User: How can a small helical binder cover exposed hydrophobic side chains while satisfying the polar groups beside them? The site is on Protein canopy homolog 1 from Xenopus laevis.

Target sequence: KRDPILYCGACRALVDELLYEIRKVNPKKTVDVGSFRISPDGKQEQNKVPFAKSELYLTDVLEEICEKMNDYGLYVDPTTQEKSYKRFAPRDNEGIGSVDFKNFQFNPEESNSLKYACERVVEEHEDEVLSVITKENDNLADKLCTEETGLCKEYLHNEL

Starting minibinder: SAEAERRRLLANLRRYRYVIRYIERLVEKVKDSGSGRDKELFAIFQEIIANNEAMVVEVEAQL

The predicted pose of the binder on its target:
């Protein structure tokens, strides 16, 4: 039986890491998406997508992305005591002060479990990951992790 | 099994060491700052390092 907090955390961390990798790539770089059709004027039809959101790039990134879970720890909200997985490792463009270090727990079983959960999400949901990342522009974690896979629950977005 | 337990201990050891090394790099970024915020972070980082170093000792004793 799967821990829903763990798998939701892994899914959200996966999206966060994928978006970071996408941001590293020149946004003007494109690739041709396979088409063998010839247009009426005799020229080959080409469908171009940004390289950073191409299946070629994303499948390559997905091979090692779960190693990034080493940069995550279990965060315990000091007010609510709710547990979540968050980065303790600030990004290059973030200040160190953006991370609430004193409320992290660095239990290795939790971190090792997050990596394994990430690997299961990638293995089981690669098609959904690729579809959401390539087709959507906002709220990608919610779209993948709540709507498409159901790994997260809709507690805070559903006021009904 | 003894081998499964040893693998678990080694994985825990690698995680503790990863955290120590990462936080040590952050220490280098704040150690020369006069900022009160950075001085608070330095103290927090030293506590994290000390806690993880204590766990390394405990795990090594079991190997």
């Amino acid at each position: 039986k799967r821990d829903p907090i763990l798998y939701c955390g892994a899914c959200r961390a996966l999206v966060d890491e994928l978006l970071y990798e996408i941001r590293k790539v020149n946004p003007k770089k494109t690739v041709d998406v396979g088409s063998f059709r010839i247009s009426p004027d005799g020229k080959q039809e080409q469908n171009k997508v940004p390289f950073a959101k191409s299946e070629l790039y994303l499948t390559d990134v997905l091979e090692e992305i779960c190693e990034k879970m080493n940069d995550y720890g279990l965060y315990v909200d000091p007010t609510t005591q709710e547990k979540s997985y968050k980065r303790f490792a600030p990004r290059d463009n973030e200040g160190i002060g953006s991370v609430d270090f004193k409320n992290f727990q660095f239990n290795p079983e939790e971190s090792n479990s997050l990596k394994y959960a990430c690997e299961r999400v990638v293995e089981e949901h690669e098609d959904e990951v690729l579809s959401v990342i390539t087709k959507e522009n906002d709220n990608l974690a919610d779209k993948l992790c709540t709507e498409e896979t159901g790994l997260c629950k809709e507690y805070l977005h559903n006021e009904l | 099994s003894a081998e499964a337990e040893r693998r678990r201990l080694l994985a825990n050891l690698r995680r503790y060491r990863y955290v120590i090394r990462y936080i040590e790099r952050l220490v280098e970024k704040v150690k020369d700052s006069g900022s009160g915020r950075d001085k608070e972070l330095f103290a927090i980082f030293q506590e994290i390092i000390a806690n993880n170093e204590a766990m390394v000792v405990e795990v090594e004793a079991q190997l």

Reply: The binder's first helix runs from the target's N70, D71 and P108 to S111 across to F88, I96, F101 and F106, where its second helix joins in. Residues numbered 70 and above here are the target's, and the rest are the binder's. All structures and binding changes are computed predictions, not measurements. Each step modifies the template, meaning the best design so far.

User: The R8N, L26V variant and the start bind about equally. True or false?

Reply: False; predicted binding is worse. N8 gives up arginine's salt bridge to E109, and V26 touches I96 but no longer F101. Either loss could matter.

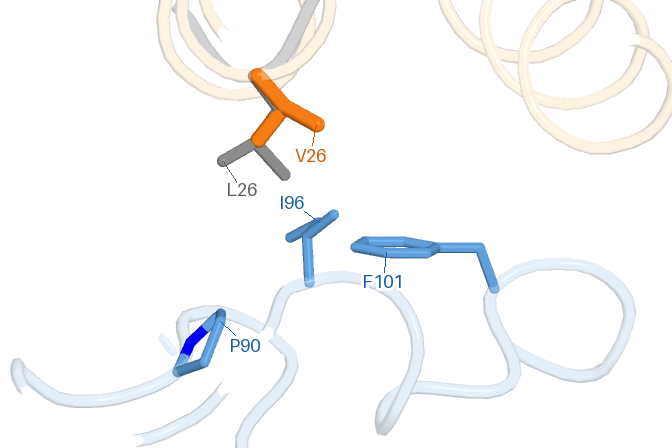
L26V beside target P90, I96 and F101, with the old side chain gray, the new orange and target residues blue. Dashes in these pictures mark polar contacts in a single prediction; a bond that most other predictions lack is treated as absent in the text.

User: Would you keep or drop N12F, R15F and V19F together?

Reply: Drop them; predicted binding suffers greatly. Phenylalanine cannot make R15's hydrogen bonds to S111 and the backbone of N70 and Y72, but the variant has no reliable placement, so the cause is uncertain.

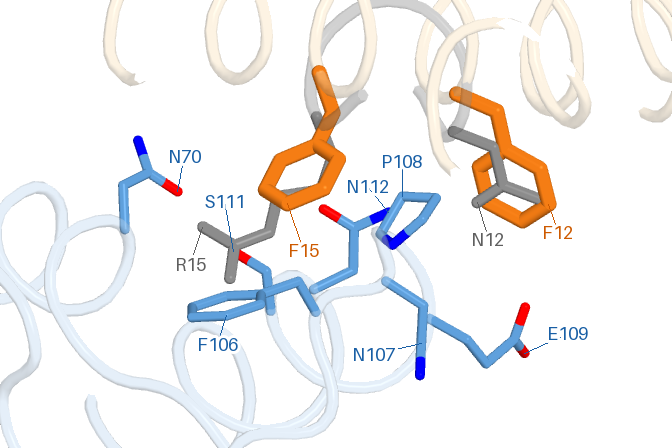
R15F and N12F near target N70, P108, S111 and N112.

User: Gain, loss or no change from Y16F with I23W?

Reply: A large predicted loss. In the template, Y16 rests on P108 and I23 on F101. Tryptophan may be too bulky, though no trustworthy arrangement emerges to show it.

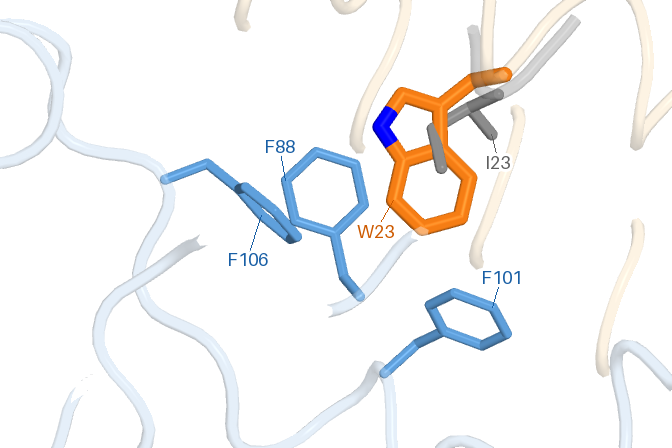
I23W beside target F88, F101 and F106.

User: The N12E, V19I variant and the template bind about equally. True or false?

Reply: True, as modelled, so the template stays. Position 12 moves from P108 to S111, and I19 adds F88 to its F106 contact. Binder A11 gains a backbone hydrogen bond to N112 while R8 loses its salt bridge, perhaps an even trade.

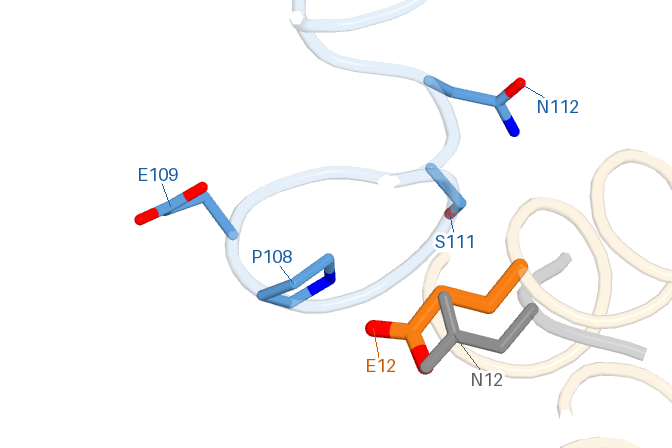
N12E among target P108, E109, S111 and N112.

User: Keep or drop Y18I with Y22W?

Reply: Drop it; modelled binding suffers. I18 retains N70 but loses tyrosine's F88 contact and hydrogen bond to D71. W22 bonds to D71 instead, apparently without rescuing the pair.

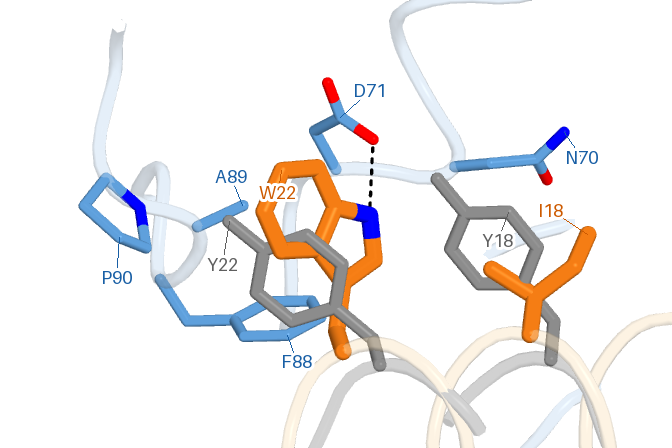
Y22W and Y18I near target N70, D71, F88 and P90.

User: Gain, loss or no change from L26A?

Reply: A predicted loss. Alanine still meets I96 but falls short of F101, as valine does in the first step. Leucine's length probably helps bridge these hydrophobic side chains.

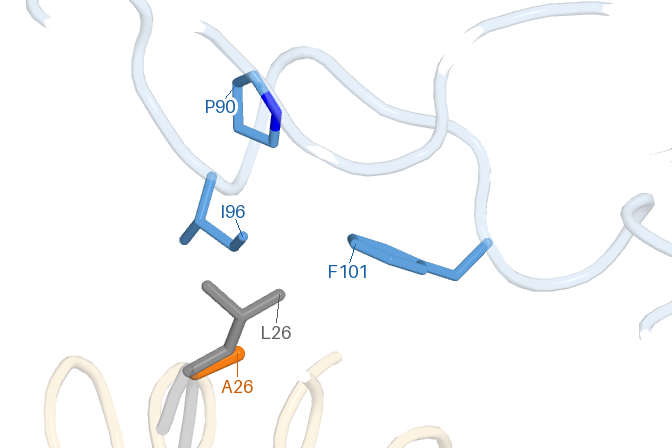
L26A beside target P90, I96 and F101.

User: Y16L with F45K binds about as well as the template. True or false?

Reply: False; it is predicted to bind far worse, with no dependable docking. Y16 normally touches P108, and F45 covers I96 and F101. Burying lysine's charge there could be costly, although Y16L may contribute.

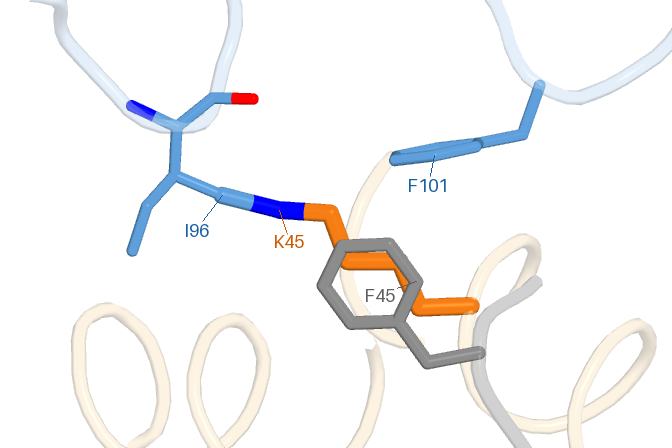
F45K beside target I96 and F101.

User: Would you keep V19W or drop it?

Reply: Drop it; computed binding weakens. Tryptophan spreads beyond F106 to F88, N107, P108 and S111, but R15 loses its hydrogen bonds to the N70 and Y72 backbone. The extra coverage seems to come at this neighbor's expense.

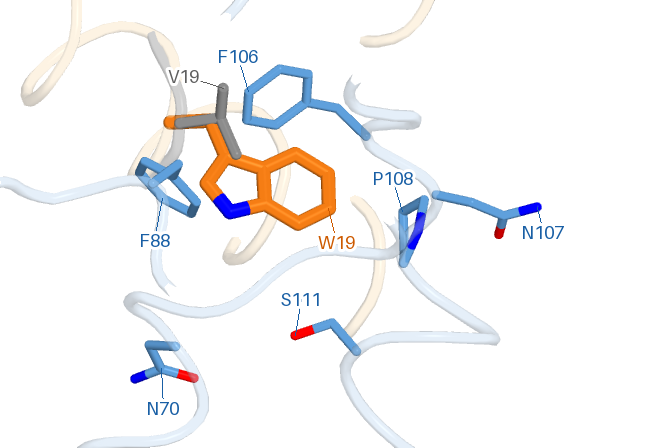
V19W among target F88, F106, P108 and S111.

User: Gain, loss or no change from N12V, R15Y and V19Y?

Reply: A large predicted loss. These substitutions may crowd the surface around F106, P108 and S111 that the original residues occupy, but the complex is too uncertain to read new contacts.

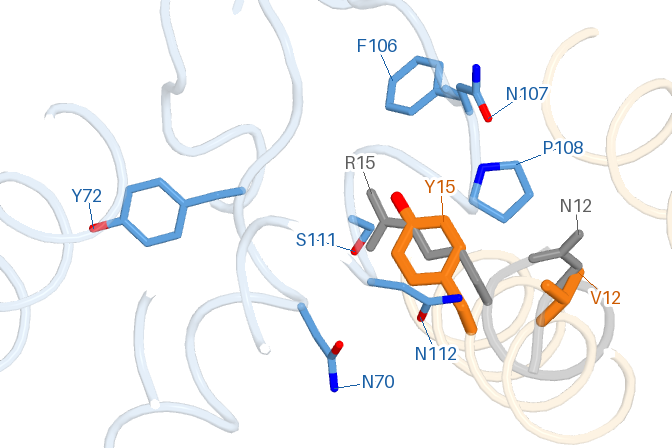
R15Y and N12V near target N70, Y72, P108 and S111.

User: The L10E, R15Q, F45L variant and the template bind about equally. True or false?

Reply: False; predicted binding improves, and this becomes the template. Q15 loses the Y72 bond, keeps those to S111 and the N70 backbone, and nestles against N70. L45 releases I96 but retains F101, while E10, like leucine, makes no lasting contact. V19 now reaches F88, and I48 reaches F101. Smaller side chains may let the helices settle, though no substitution earns the credit alone.

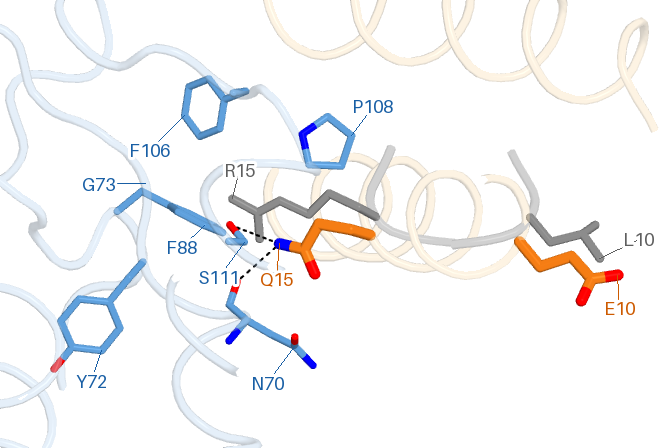
R15Q and L10E, with target N70, Y72, P108 and S111.

User: Keep or drop N12I, Y22V and I23F together?

Reply: Drop them; expected binding suffers. I12 touches P108 and E109 but lacks the hydrogen bond that N12 makes to N112 in this template. V22 leaves P90, and F23 extends from F101 to F88 and F106. This step cannot separate their effects.

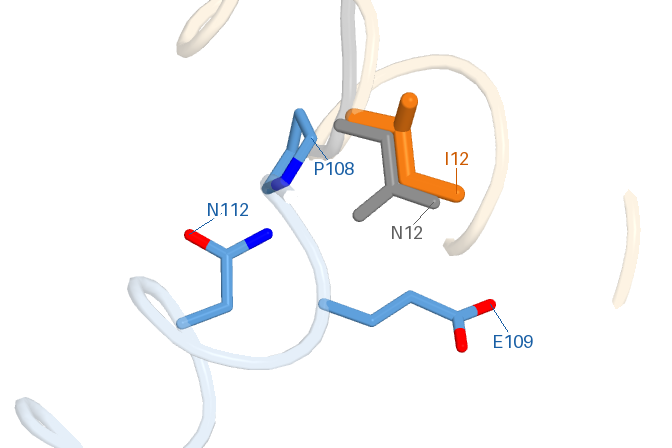
N12I beside target P108, E109 and N112.

User: Gain, loss or no change from V19W on this template?

Reply: No predicted change, so valine stays. Tryptophan again reaches N107, P108 and S111, and now takes over Q15's hydrogen bond to the N70 backbone. That replacement may explain why it is tolerated beside Q15 but not R15.

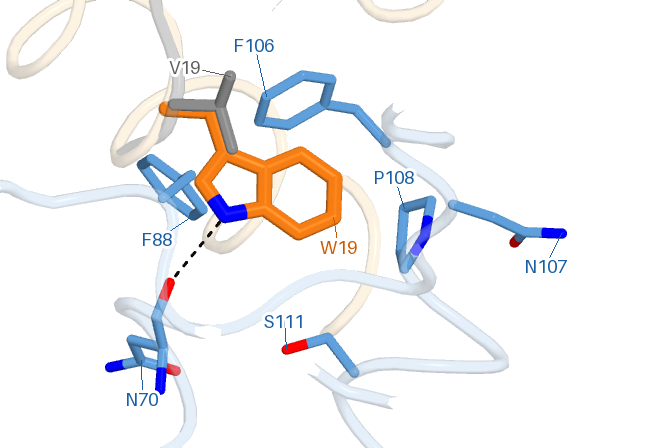
V19W among target N70, F88, F106 and P108.

User: Y22F with Q46K binds about as well as the template. True or false?

Reply: True, by prediction, and neither carries forward. F22 covers F88, A89 and P90 as tyrosine does, suggesting the hydroxyl is dispensable. Position 46 stays off the interface, and a new salt bridge from binder E40 to K102 brings no evident net benefit.

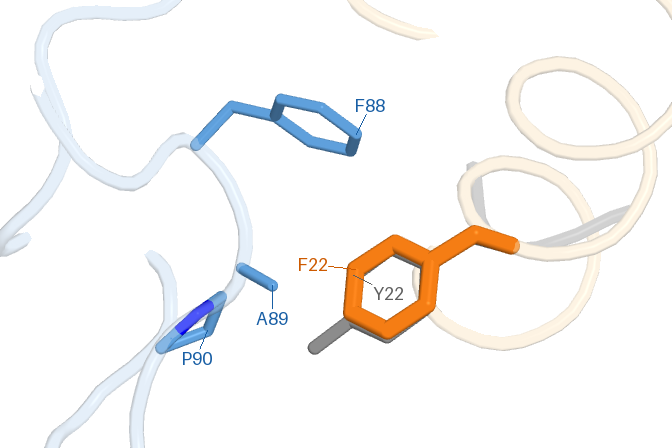
Y22F beside target F88, A89 and P90.

User: Would you keep or drop Y18I, L26V and K29I together?

Reply: Drop them; modelled binding falls sharply. V26 and I29 keep their predecessors' contacts and add P90, but I18 loses D71 and F88, and Q15 loses its bond to the N70 backbone. Both variants containing Y18I fare worse, which casts suspicion on it without isolating it.

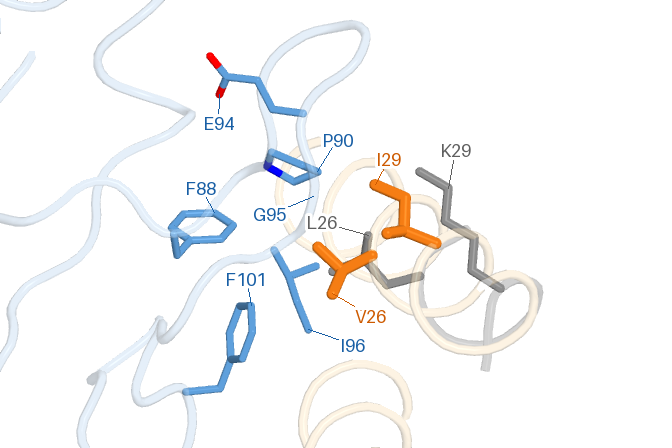
L26V and K29I near target P90, I96 and F101.

User: Gain, loss or no change from Y22V alone?

Reply: A predicted gain, making this the template. Valine holds F88 and A89, gives up P90 and adds nothing, so the contacts don't explain the improvement. The earlier loss with N12I and I23F therefore seems to involve those partners.

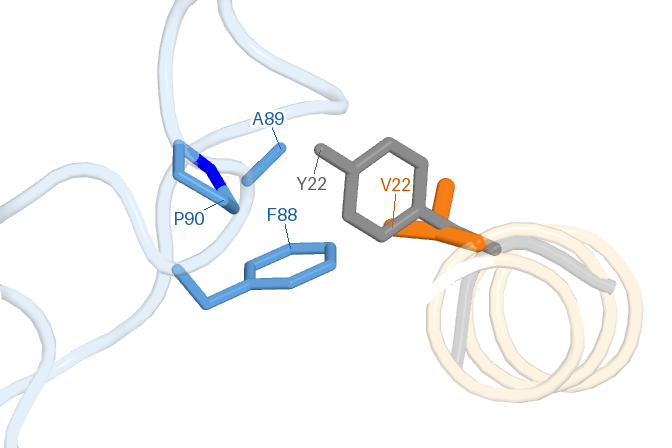
Y22V beside target F88, A89 and P90.

User: The I23M, E24Q variant and the template bind about equally. True or false?

Reply: False; computed binding is slightly better, and both carry forward. Isoleucine meets only F101, whereas flexible methionine also reaches F88 and F106. That is a plausible cause, though E24Q removes a charge and could contribute without touching the target.

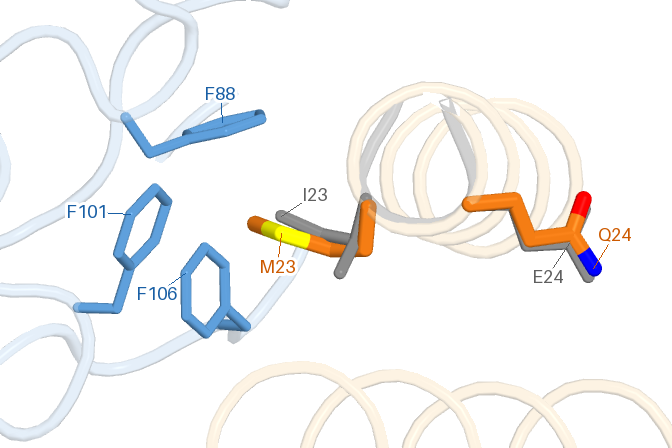
I23M and E24Q, with target F88, F101 and F106.

User: Keep or drop N12T with Q15T?

Reply: Drop it; predicted binding declines. Both threonines touch P108, but the hydrogen bonds to N112, S111 and the N70 backbone disappear, along with R8's salt bridge. Threonine is polar but probably lacks the reach.

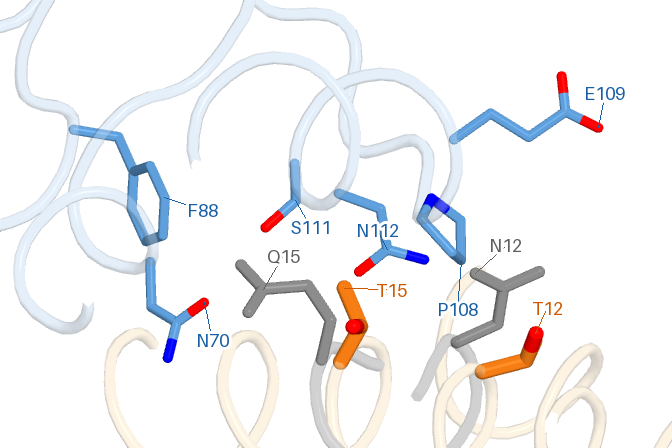
Q15T and N12T near target N70, P108, S111 and N112.

User: Gain, loss or no change from N12L?

Reply: A computed loss. Leucine keeps P108 and adds E109 but cannot hydrogen-bond to N112, and Y18 slips off F88. This polar edge appears to suit an amide better than a similarly sized hydrocarbon.

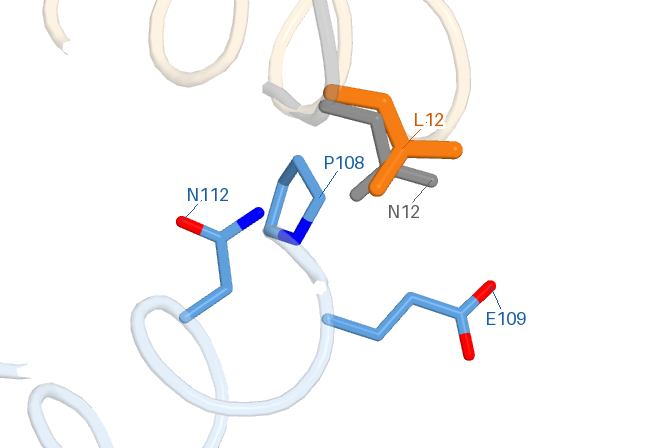
N12L beside target P108, E109 and N112.

User: The Q15R, M23F, L45F variant and the template bind about equally. True or false?

Reply: True, as predicted, so the template stands. R15 regains the Y72 backbone bond, F45 regains I96, and F23 meets the same rings as methionine. Meanwhile N12 loses its N112 bond, and Y18 and V19 leave F88, possibly cancelling those additions.

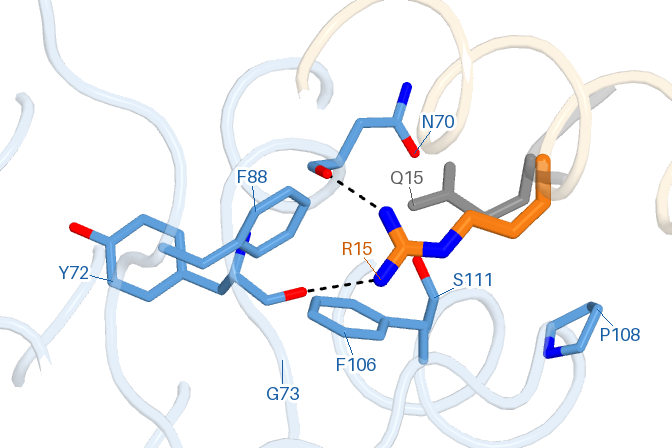
Q15R near target N70, Y72, P108 and S111.

User: Which design comes out best, and what does this target want?

Reply: The best carries L10E, R15Q, Y22V, I23M, E24Q and F45L. It is predicted to bind far better than the start, with a confidently modelled interface.

Its sequence: SAEAERRRLEANLRQYRYVIRVMQRLVEKVKDSGSGRDKELFAILQEIIANNEAMVVEVEAQL

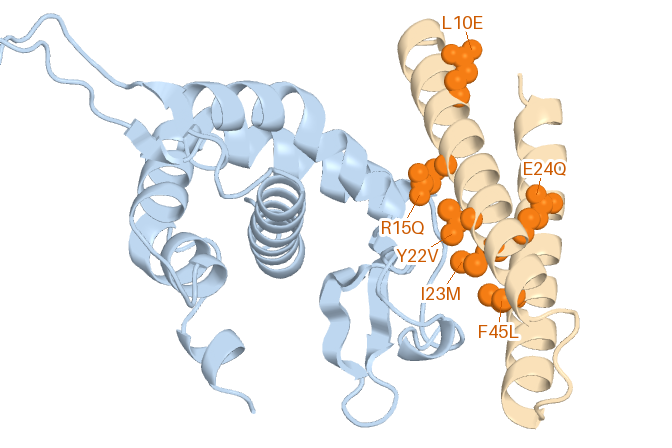
The final complex, with the target pale blue, the binder pale orange and side chains that differ from the start as orange spheres.

The predictions favor aliphatic side chains against the target's F88, F101 and F106, supplied by V19, V22 and M23 on the first helix and L41, I44, L45 and I48 on the second. Position 22 does better with valine than tyrosine, while position 26 favors leucine's reach across I96 and F101.

Along the polar edge, they favor hydrogen bonders of suitable length: N12 for N112, Q15 for S111 and the N70 backbone, and Y18 for D71. R8 pairs with E109, and Y16 rests on P108.

They argue against a hydrophobic residue at 12 or a shortened one at 26. From combined substitutions only, they also discourage clustered aromatics at 15 and 19, isoleucine at 18, tryptophan at 23 and lysine at 45. A side chain that touches more of the target does not necessarily improve predicted binding, especially when its neighbors lose hydrogen bonds.